The target is a peptidase M10 serralysin C-terminal domain-containing protein from Oscillatoriaceae, and the sequence used here may be a single domain of it. Its site consists of short strands and flanking loops, where aromatic and aliphatic side chains lie among glycines and charged residues.

Target sequence: MTVGHAKSERVFGAEGADRFFVTSGGNNIMTGGAGADQFWIASAEIPDSANIITDFFSGEDVIGIAGLGIGFDDLTITDGDLGAVISANGSDLAIVTNLSADLVANQDYFVFV

Starting minibinder, 79 residues: SIEKIIKVLSIFVAAGLIPKELAEEIVKAVKKSSGKEVEIDHPEWIIIVVPKEDAEEKTKPGDSIFLIFDDIVIIVTKR

The two are predicted to dock like this:
Amino acid sequence: MTVGHAKSERVFGAEGADRFFVTSGGNNIMTGGAGADQFWIASAEIPDSANIITDFFSGEDVIGIAGLGIGFDDLTITDGDLGAVISANGSDLAIVTNLSADLVANQDYFVFV
Amino acid sequence: SIEKIIKVLSIFVAAGLIPKELAEEIVKAVKKSSGKEVEIDHPEWIIIVVPKEDAEEKTKPGDSIFLIFDDIVIIVTKR
Repeated sequence: MTVGHAKSERVFGAEGADRFFVTSGGNNIMTGGAGADQFWIASAEIPDSANIITDFFSGEDVIGIAGLGIGFDDLTITDGDLGAVISANGSDLAIVTNLSADLVANQDYFVFV
Repeated sequence: SIEKIIKVLSIFVAAGLIPKELAEEIVKAVKKSSGKEVEIDHPEWIIIVVPKEDAEEKTKPGDSIFLIFDDIVIIVTKR
């Protein structure tokens, strides 16, 4: 019996303004598709490993962080093997595979609640 | 676990990210699922709880909310 913890899982939003909330775990692949999408990469807790955003569109999409009590200045955004890595408190929250760190490092793309 | 789901949903409600009524319906749907797909047909939302590997085939056009947990995805689409 397979429990599903052995491989990455994919979530596609298709057309429309979609909201993705990662609430635990990691290695989830999120593709927003067309529309103004929101990628909530941490909610109350830091994920066990980074989740993956494949198609972040500047000026349309946003990255959300909820319940951690942090702001943009608390993030470290660096280039990694798969794309721009967004980290907080020494833990990787997400990887944006279609952009470099300097393109992701814009406070206007982030929402903190 | 259901406790984690409830904690996270309460944060989303307090932040205004989802309505309280929706959070309540999501909790009900998760409790009903027992490892199987469940679809809740509410007057305002279609709420689907699926194993994570099945989420792509259940995605609907339109504005959707995806709650992504360790082994399930909850897909909410406004009716």

All structures and binding effects described here are computational predictions, with no experimental measurements behind them.

The binder's third strand runs along target Asp18 to Thr23, pairing backbone to backbone. Its first helix and the following loop cover target Phe21, Trp40 and Glu45, while its third helix and the next loop follow the target loop from Glu9 to Ala17. Each variant edits the current lead, the best binder so far, which at first is the starting design.

The first variant, Asp63Phe, replaces a loop residue that rests against target Ala17 and hydrogen-bonds to its backbone. Predicted binding is essentially unchanged, and the edit is not kept. The ring lies against target Arg19 instead, and binder Glu56 gains a salt bridge to target Arg10, so gains may offset losses.

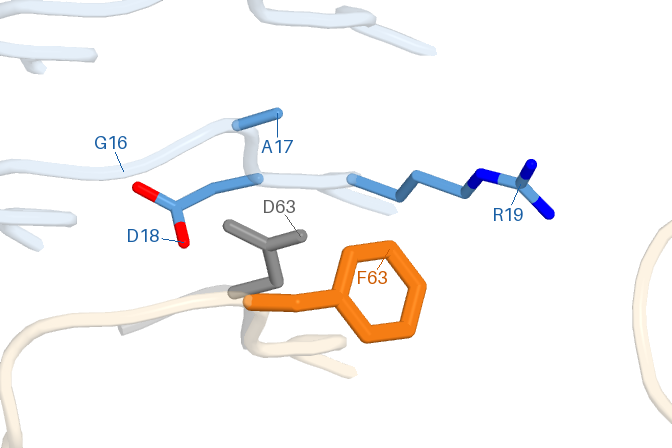
Asp63Phe, with the old side chain in gray, the new one in orange, and target Gly16, Ala17, Asp18 and Arg19 in blue. The close-ups each come from a single predicted structure, whose polar contacts are dashed; the discussion ignores those that don't recur across predictions.

Ile40Arg and Lys78Arg alter positions in the first and fourth strands that have no steady contact with the target. The pair is expected neither to help nor to hurt, and is set aside. Neither arginine engages the target, which probably explains the indifference.

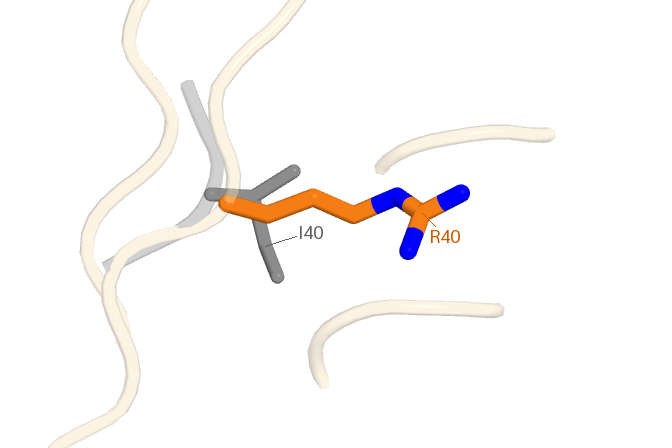
Ile40Arg, with no target residue near enough to draw.

Lys4His changes a first-helix residue salt-bridged to target Glu45, and Leu67Tyr a third-strand residue lying on target Phe21. The predicted stability of the complex holds level, so the current lead stands. Histidine hydrogen-bonds to the same glutamate and tyrosine meets the same ring, each apparently an adequate substitute.

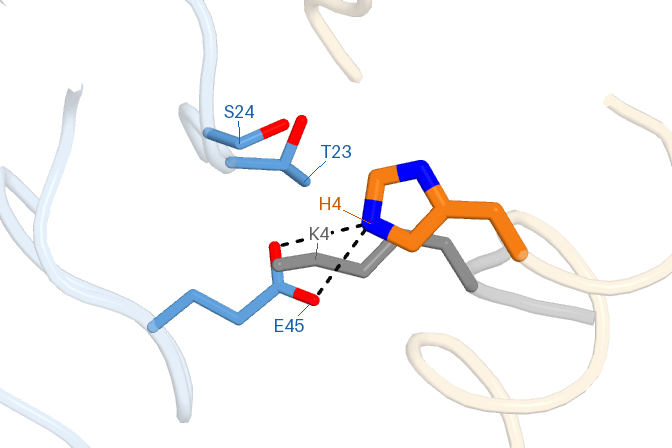
Lys4His beside target Thr23, Ser24 and Glu45.

In the third helix, binder Lys52 touches target Glu9 and hydrogen-bonds to target Asn28, while the binder's loop residue Lys60 only grazes target Gly13. Lys52Leu with Lys60Leu is predicted to make little difference and is dropped. Leu52 retains the glutamate contact but has no polar group for the hydrogen bond. New contacts between binder Glu56 and target Arg10 may compensate for this and for hydrogen bonds lost at binder Thr59 and Gly62.

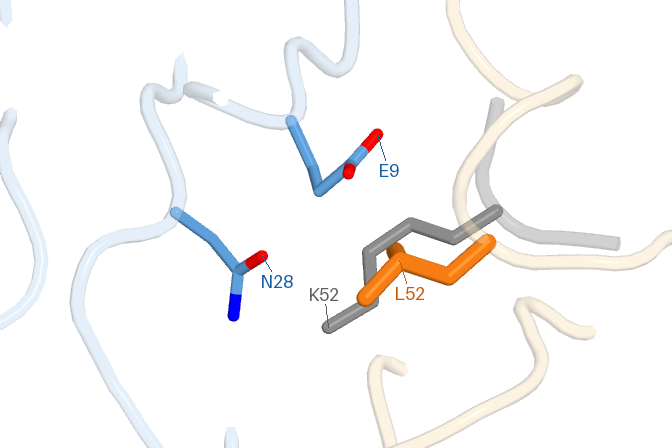
Lys52Leu with target Glu9 and Asn28.

The next variant combines Glu56Lys, at a third-helix position against target Phe12, with Ile65Phe, at a strand position against target Arg19 and Phe21. It is predicted to destabilize the complex and is discarded. Phe65 keeps the same partners, but Lys56 leaves the aromatic ring for a salt bridge with target Glu9, and binder Thr59 and Gly62 lose their hydrogen bonds to the target backbone. The charge reversal may disturb the fit along this loop, although the larger residue at 65 could also contribute.

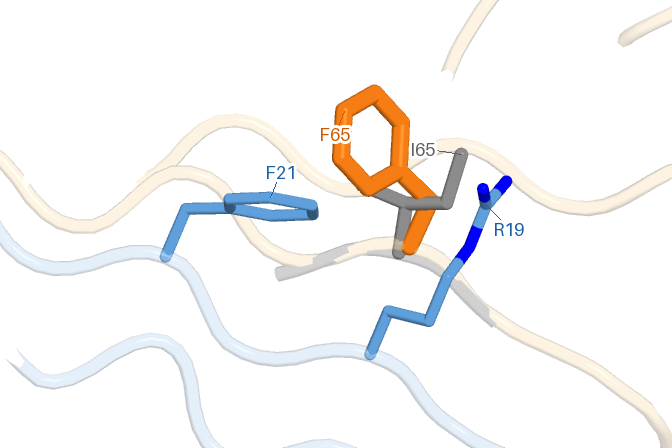
Ile65Phe with target Arg19 and Phe21.

Phe12Leu trims a first-helix side chain that contacts target Phe21 and Ser43. The expected effect is negligible, and the current lead keeps its phenylalanine. Leucine gives up the serine but still reaches target Phe21, suggesting that this nonpolar contact does not require a second aromatic ring.

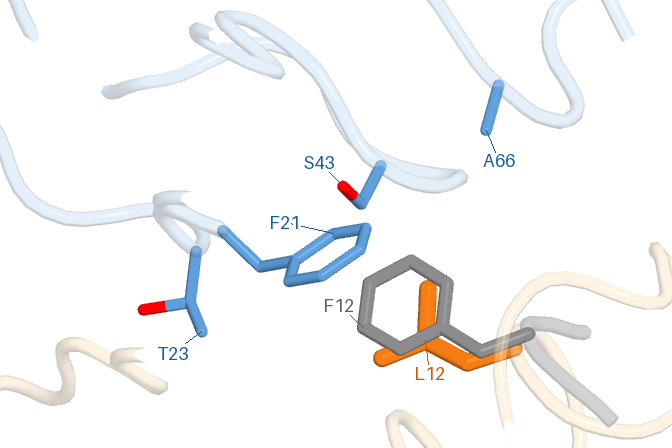
Binder Phe12Leu among target Phe21, Thr23, Ser43 and Ala66.

Ser64Tyr and Ile68Leu both fall in the pairing strand. The serine's backbone bonds to target Asp18 and Arg19; the isoleucine's bonds to target Phe21 and Thr23, with its side chain nestled among target Val11, Val22, Asn28 and Met30. Predicted binding comes out about even, and neither edit is adopted. Yet the binder shifts: both positions lose their backbone pairing, Tyr64 lies on target Arg19 and Phe21, and Leu68 scarcely reaches the target. Fresh contacts from binder Val8, Phe12 and Ile18 may make up the difference, so the result says little about tolerance in the original pose.

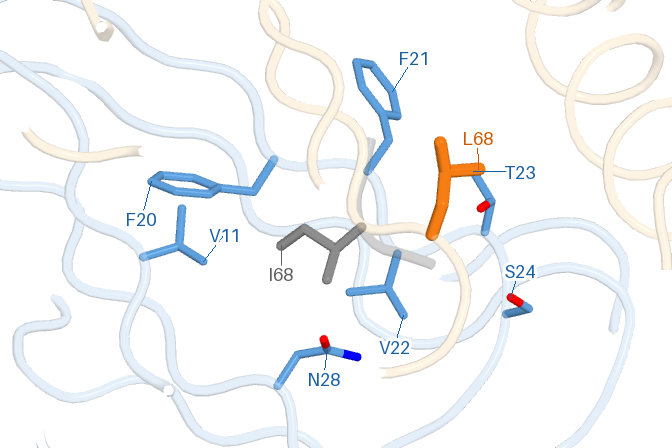
Ile68Leu with target Val11, Asn28 and the stretch from Phe20 to Ser24.

Ile18Met changes a loop residue with no steady target contact, and Glu53Lys a third-helix residue that brushes target Glu9. Together they are predicted to stabilize the complex, and this variant becomes the current lead. Met18 has no steady partner either, and Lys53 only skims target Ser8, but binder Glu56 now forms a salt bridge with target Arg10 and binder Val73 meets target Val11. Removing a negative charge near target Glu9 may relieve repulsion, though the two edits are not tested separately.

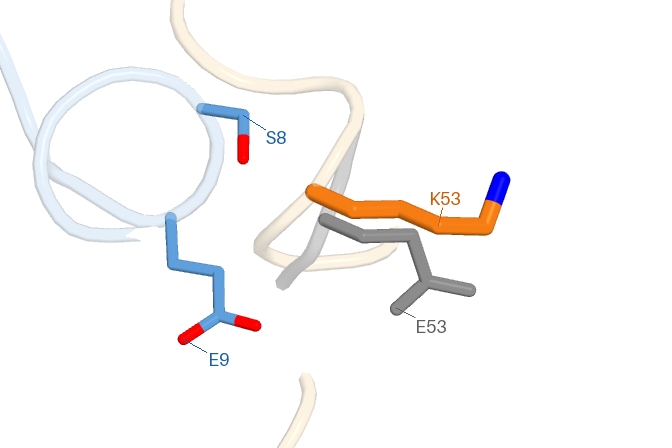
Glu53Lys near target Ser8 and Glu9.

Binder Phe66 extends from the pairing strand onto target Val11, Gly13, Asp18 and Phe20, and binder Phe69, just past the strand, leans on target Thr23. Phe66Tyr with Phe69Leu is expected to help, and both edits join the current lead. Tyr66 preserves the ring's contacts and the strand pairing while adding a hydrogen bond to the backbone of target Phe12; Leu69 makes only glancing contact. A hydroxyl that finds a partner without disturbing the packing is a plausible source of the gain, but the leucine may share in it.

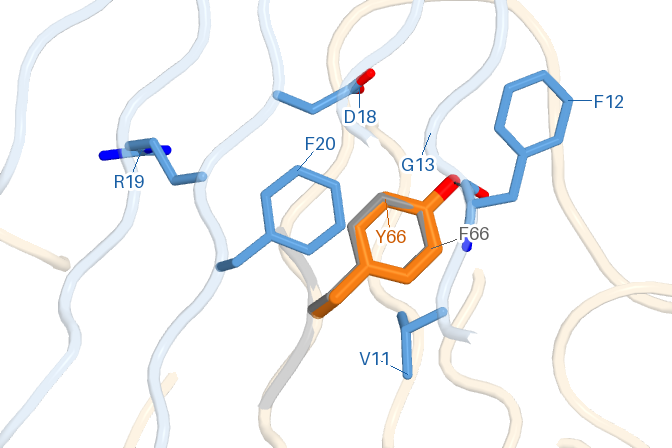
Phe66Tyr with target Val11, Phe12, Gly13, Asp18, Arg19 and Phe20.

Phe12Val returns to the helix position facing target Phe21 and Ser43. No appreciable change in binding is predicted, so it is not retained. Like leucine, valine holds on to target Phe21 alone, again implying that a smaller hydrophobic group suffices.

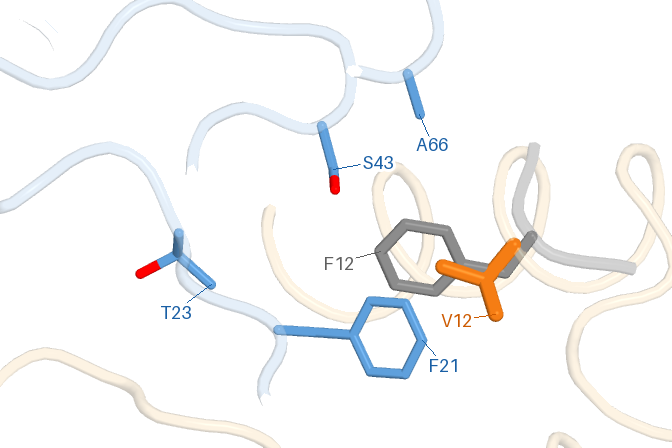
Binder Phe12Val among target Phe21, Thr23, Ser43 and Ala66.

Phe12Ile, at that same position, comes with Lys4Tyr, which replaces a lysine touching target Ser24 and salt-bridged to target Glu45. This combination is expected to hurt and is left behind. Ile12 still contacts target Phe21, while Tyr4 rests on target Thr23 and hydrogen-bonds to target Ser24. Because leucine and valine are tolerated at 12, suspicion falls on tyrosine, which abandons the glutamate that histidine kept. That remains an inference, especially as binder Lys7 picks up a salt bridge to that glutamate.

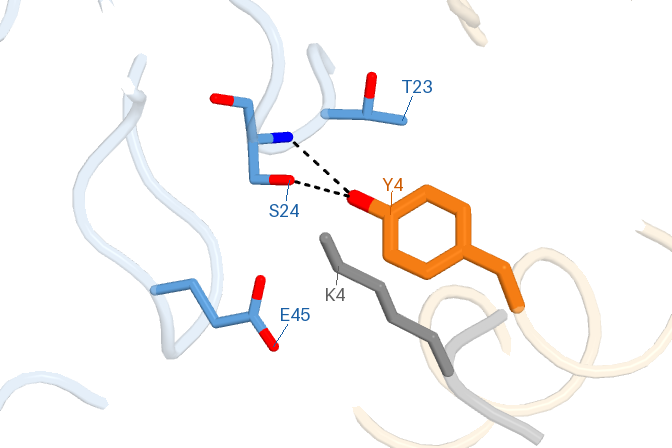
Lys4Tyr beside target Thr23, Ser24 and Glu45.

Thr59Val edits a loop residue that lies against target Phe12 and Gly13 and hydrogen-bonds to the former's backbone. It is paired with Ser64Gln, where the strand bonds to target Asp18 and Arg19. The complex is predicted to be strongly destabilized, and the current lead stays. Gln64 maintains the backbone bonds, whereas Val59 touches target Phe12 and Ala14 without a hydrogen bond. Binder Glu56 also loses target Arg10, and binder Val73 loses target Val11. Valine resembles threonine in shape, so the missing hydroxyl may matter, but that bond also vanishes in the neutral Lys52Leu and Lys60Leu variant and is unlikely to be the whole explanation.

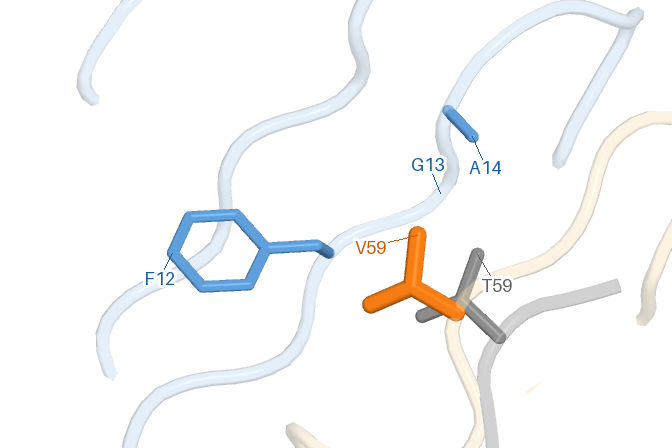
Thr59Val with target Phe12, Gly13 and Ala14.

In the current lead, binder Met18 has settled against target Phe21, and binder Glu56 touches target Lys7 and Phe12 while pairing its charge with target Arg10. Met18His with Glu56Trp is expected to hurt greatly and is rejected. His18 keeps its aromatic neighbor, but Trp56 retains only target Phe12, and binder Leu17 slips off target Phe21. Loss of the salt bridge is a likely cost, perhaps compounded by a more polar residue at 18.

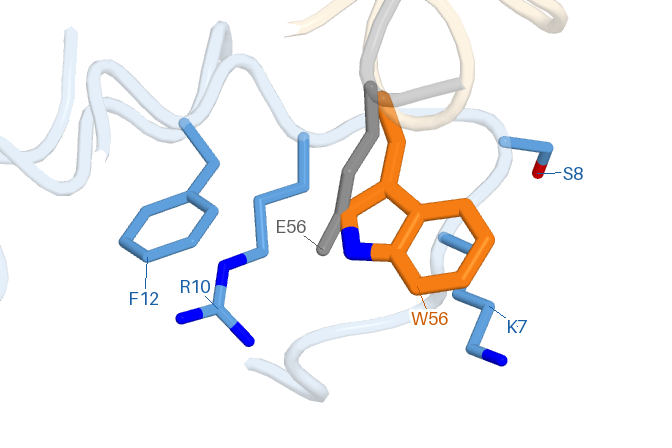
Glu56Trp with target Lys7, Ser8, Arg10 and Phe12.

Val73Ser is a single edit in the fourth strand, where valine sits against target Val11. It is predicted to destabilize the complex severely, so valine remains. Serine hydrogen-bonds to target Glu9 instead, and binder Glu56 loses both its salt bridge to target Arg10 and its contact with target Phe12. The small hydrophobic contact seems to support the neighboring interface in a way that a polar bond does not.

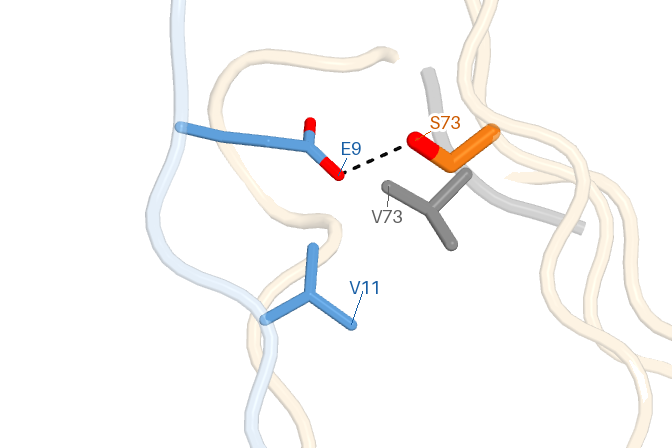
Val73Ser near target Glu9 and Val11.

Leu17Phe enlarges a loop residue that lies on target Phe21 and Trp40 and bonds through its backbone to target Arg19; Lys52Met replaces the lysine hydrogen-bonded to target Asn28. The prediction is that they hurt substantially, and neither is kept. Phe17 retains the backbone bond and the tryptophan but trades target Phe21 for target Val113. Met52 touches target Glu9, and binder Tyr66 loses its bond to target Phe12. Since leucine at 52 is tolerated in an earlier background, a poorly fitting ring at 17 is the likelier cause, though unproven.

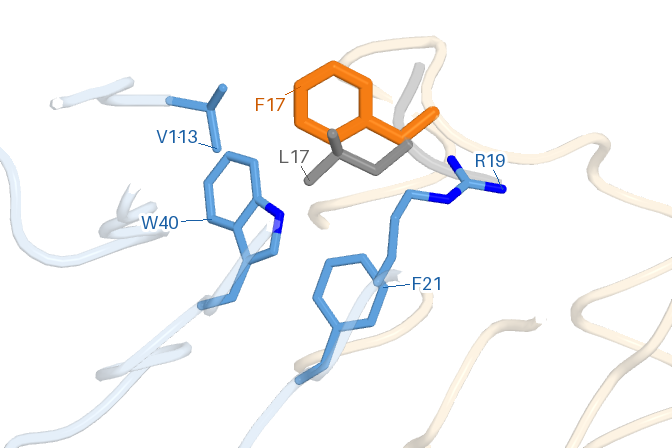
Leu17Phe among target Arg19, Phe21, Trp40 and Val113.

Lys60Arg exchanges one positive side chain for another at the loop position that grazes target Gly13. The edit is expected to help and enters the current lead. Arginine itself only brushes target Gly13 and Glu15, while binder Lys53 gains contact with target Glu9 and binder Thr59 with target Ala14. The loop may sit more snugly, but the arginine's own contacts do not explain the gain.

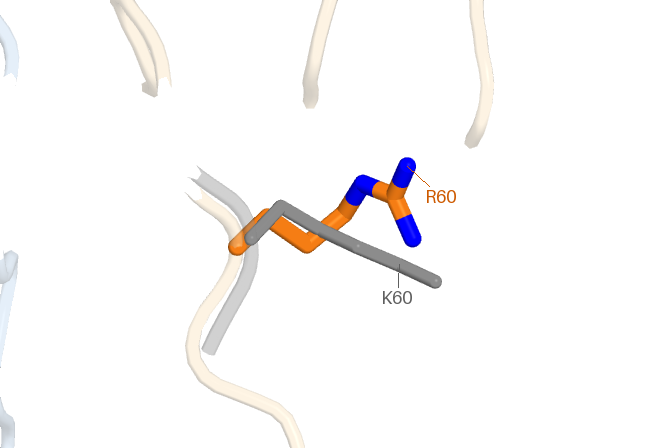
Lys60Arg, with no target residue close enough to be shown.

The best design overall carries Ile18Met, Glu53Lys, Lys60Arg, Phe66Tyr and Phe69Leu. It is predicted to form a far more favorable complex than the starting design, and its interface is modelled with confidence.

Final sequence: SIEKIIKVLSIFVAAGLMPKELAEEIVKAVKKSSGKEVEIDHPEWIIIVVPKKDAEEKTRPGDSIYLILDDIVIIVTKR

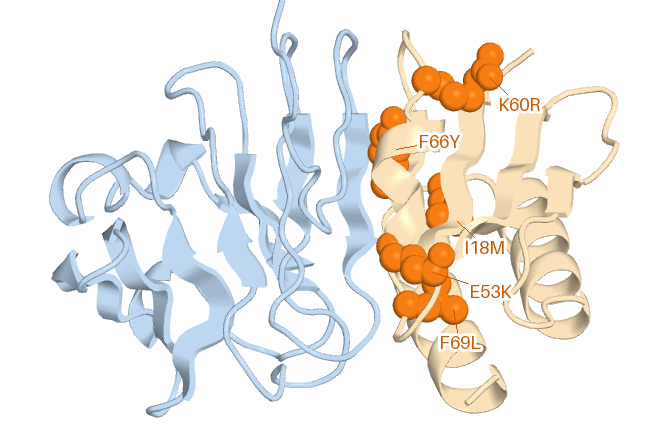
The whole final complex, with the target in pale blue, the binder in pale orange and side chains that differ from the start as orange spheres.

For this target, the predictions favor a binder strand, positions 64 to 68, paired with the backbone of target Asp18 to Thr23. Along it, Tyr66 supplies both an aromatic surface and a hydrogen bond, and Ile68 covers the patch around target Val11 and Val22, with nonpolar Val73 also meeting target Val11. Around target Phe21, they favor leucine at binder position 17 and a hydrophobic residue at 12, whose size can vary. The preferred polar contacts join binder Glu56 to target Arg10, binder Thr59 to the backbone of target Phe12, and lysine or histidine at binder position 4 to target Glu45. At the margins, arginine is favored at 60, as is Lys53 in company with Met18.

The predictions argue most directly against serine at binder position 73. On the evidence of paired edits, they also discourage replacing the acid at 56, removing the hydroxyl at 59, and placing phenylalanine at 17 or tyrosine at 4.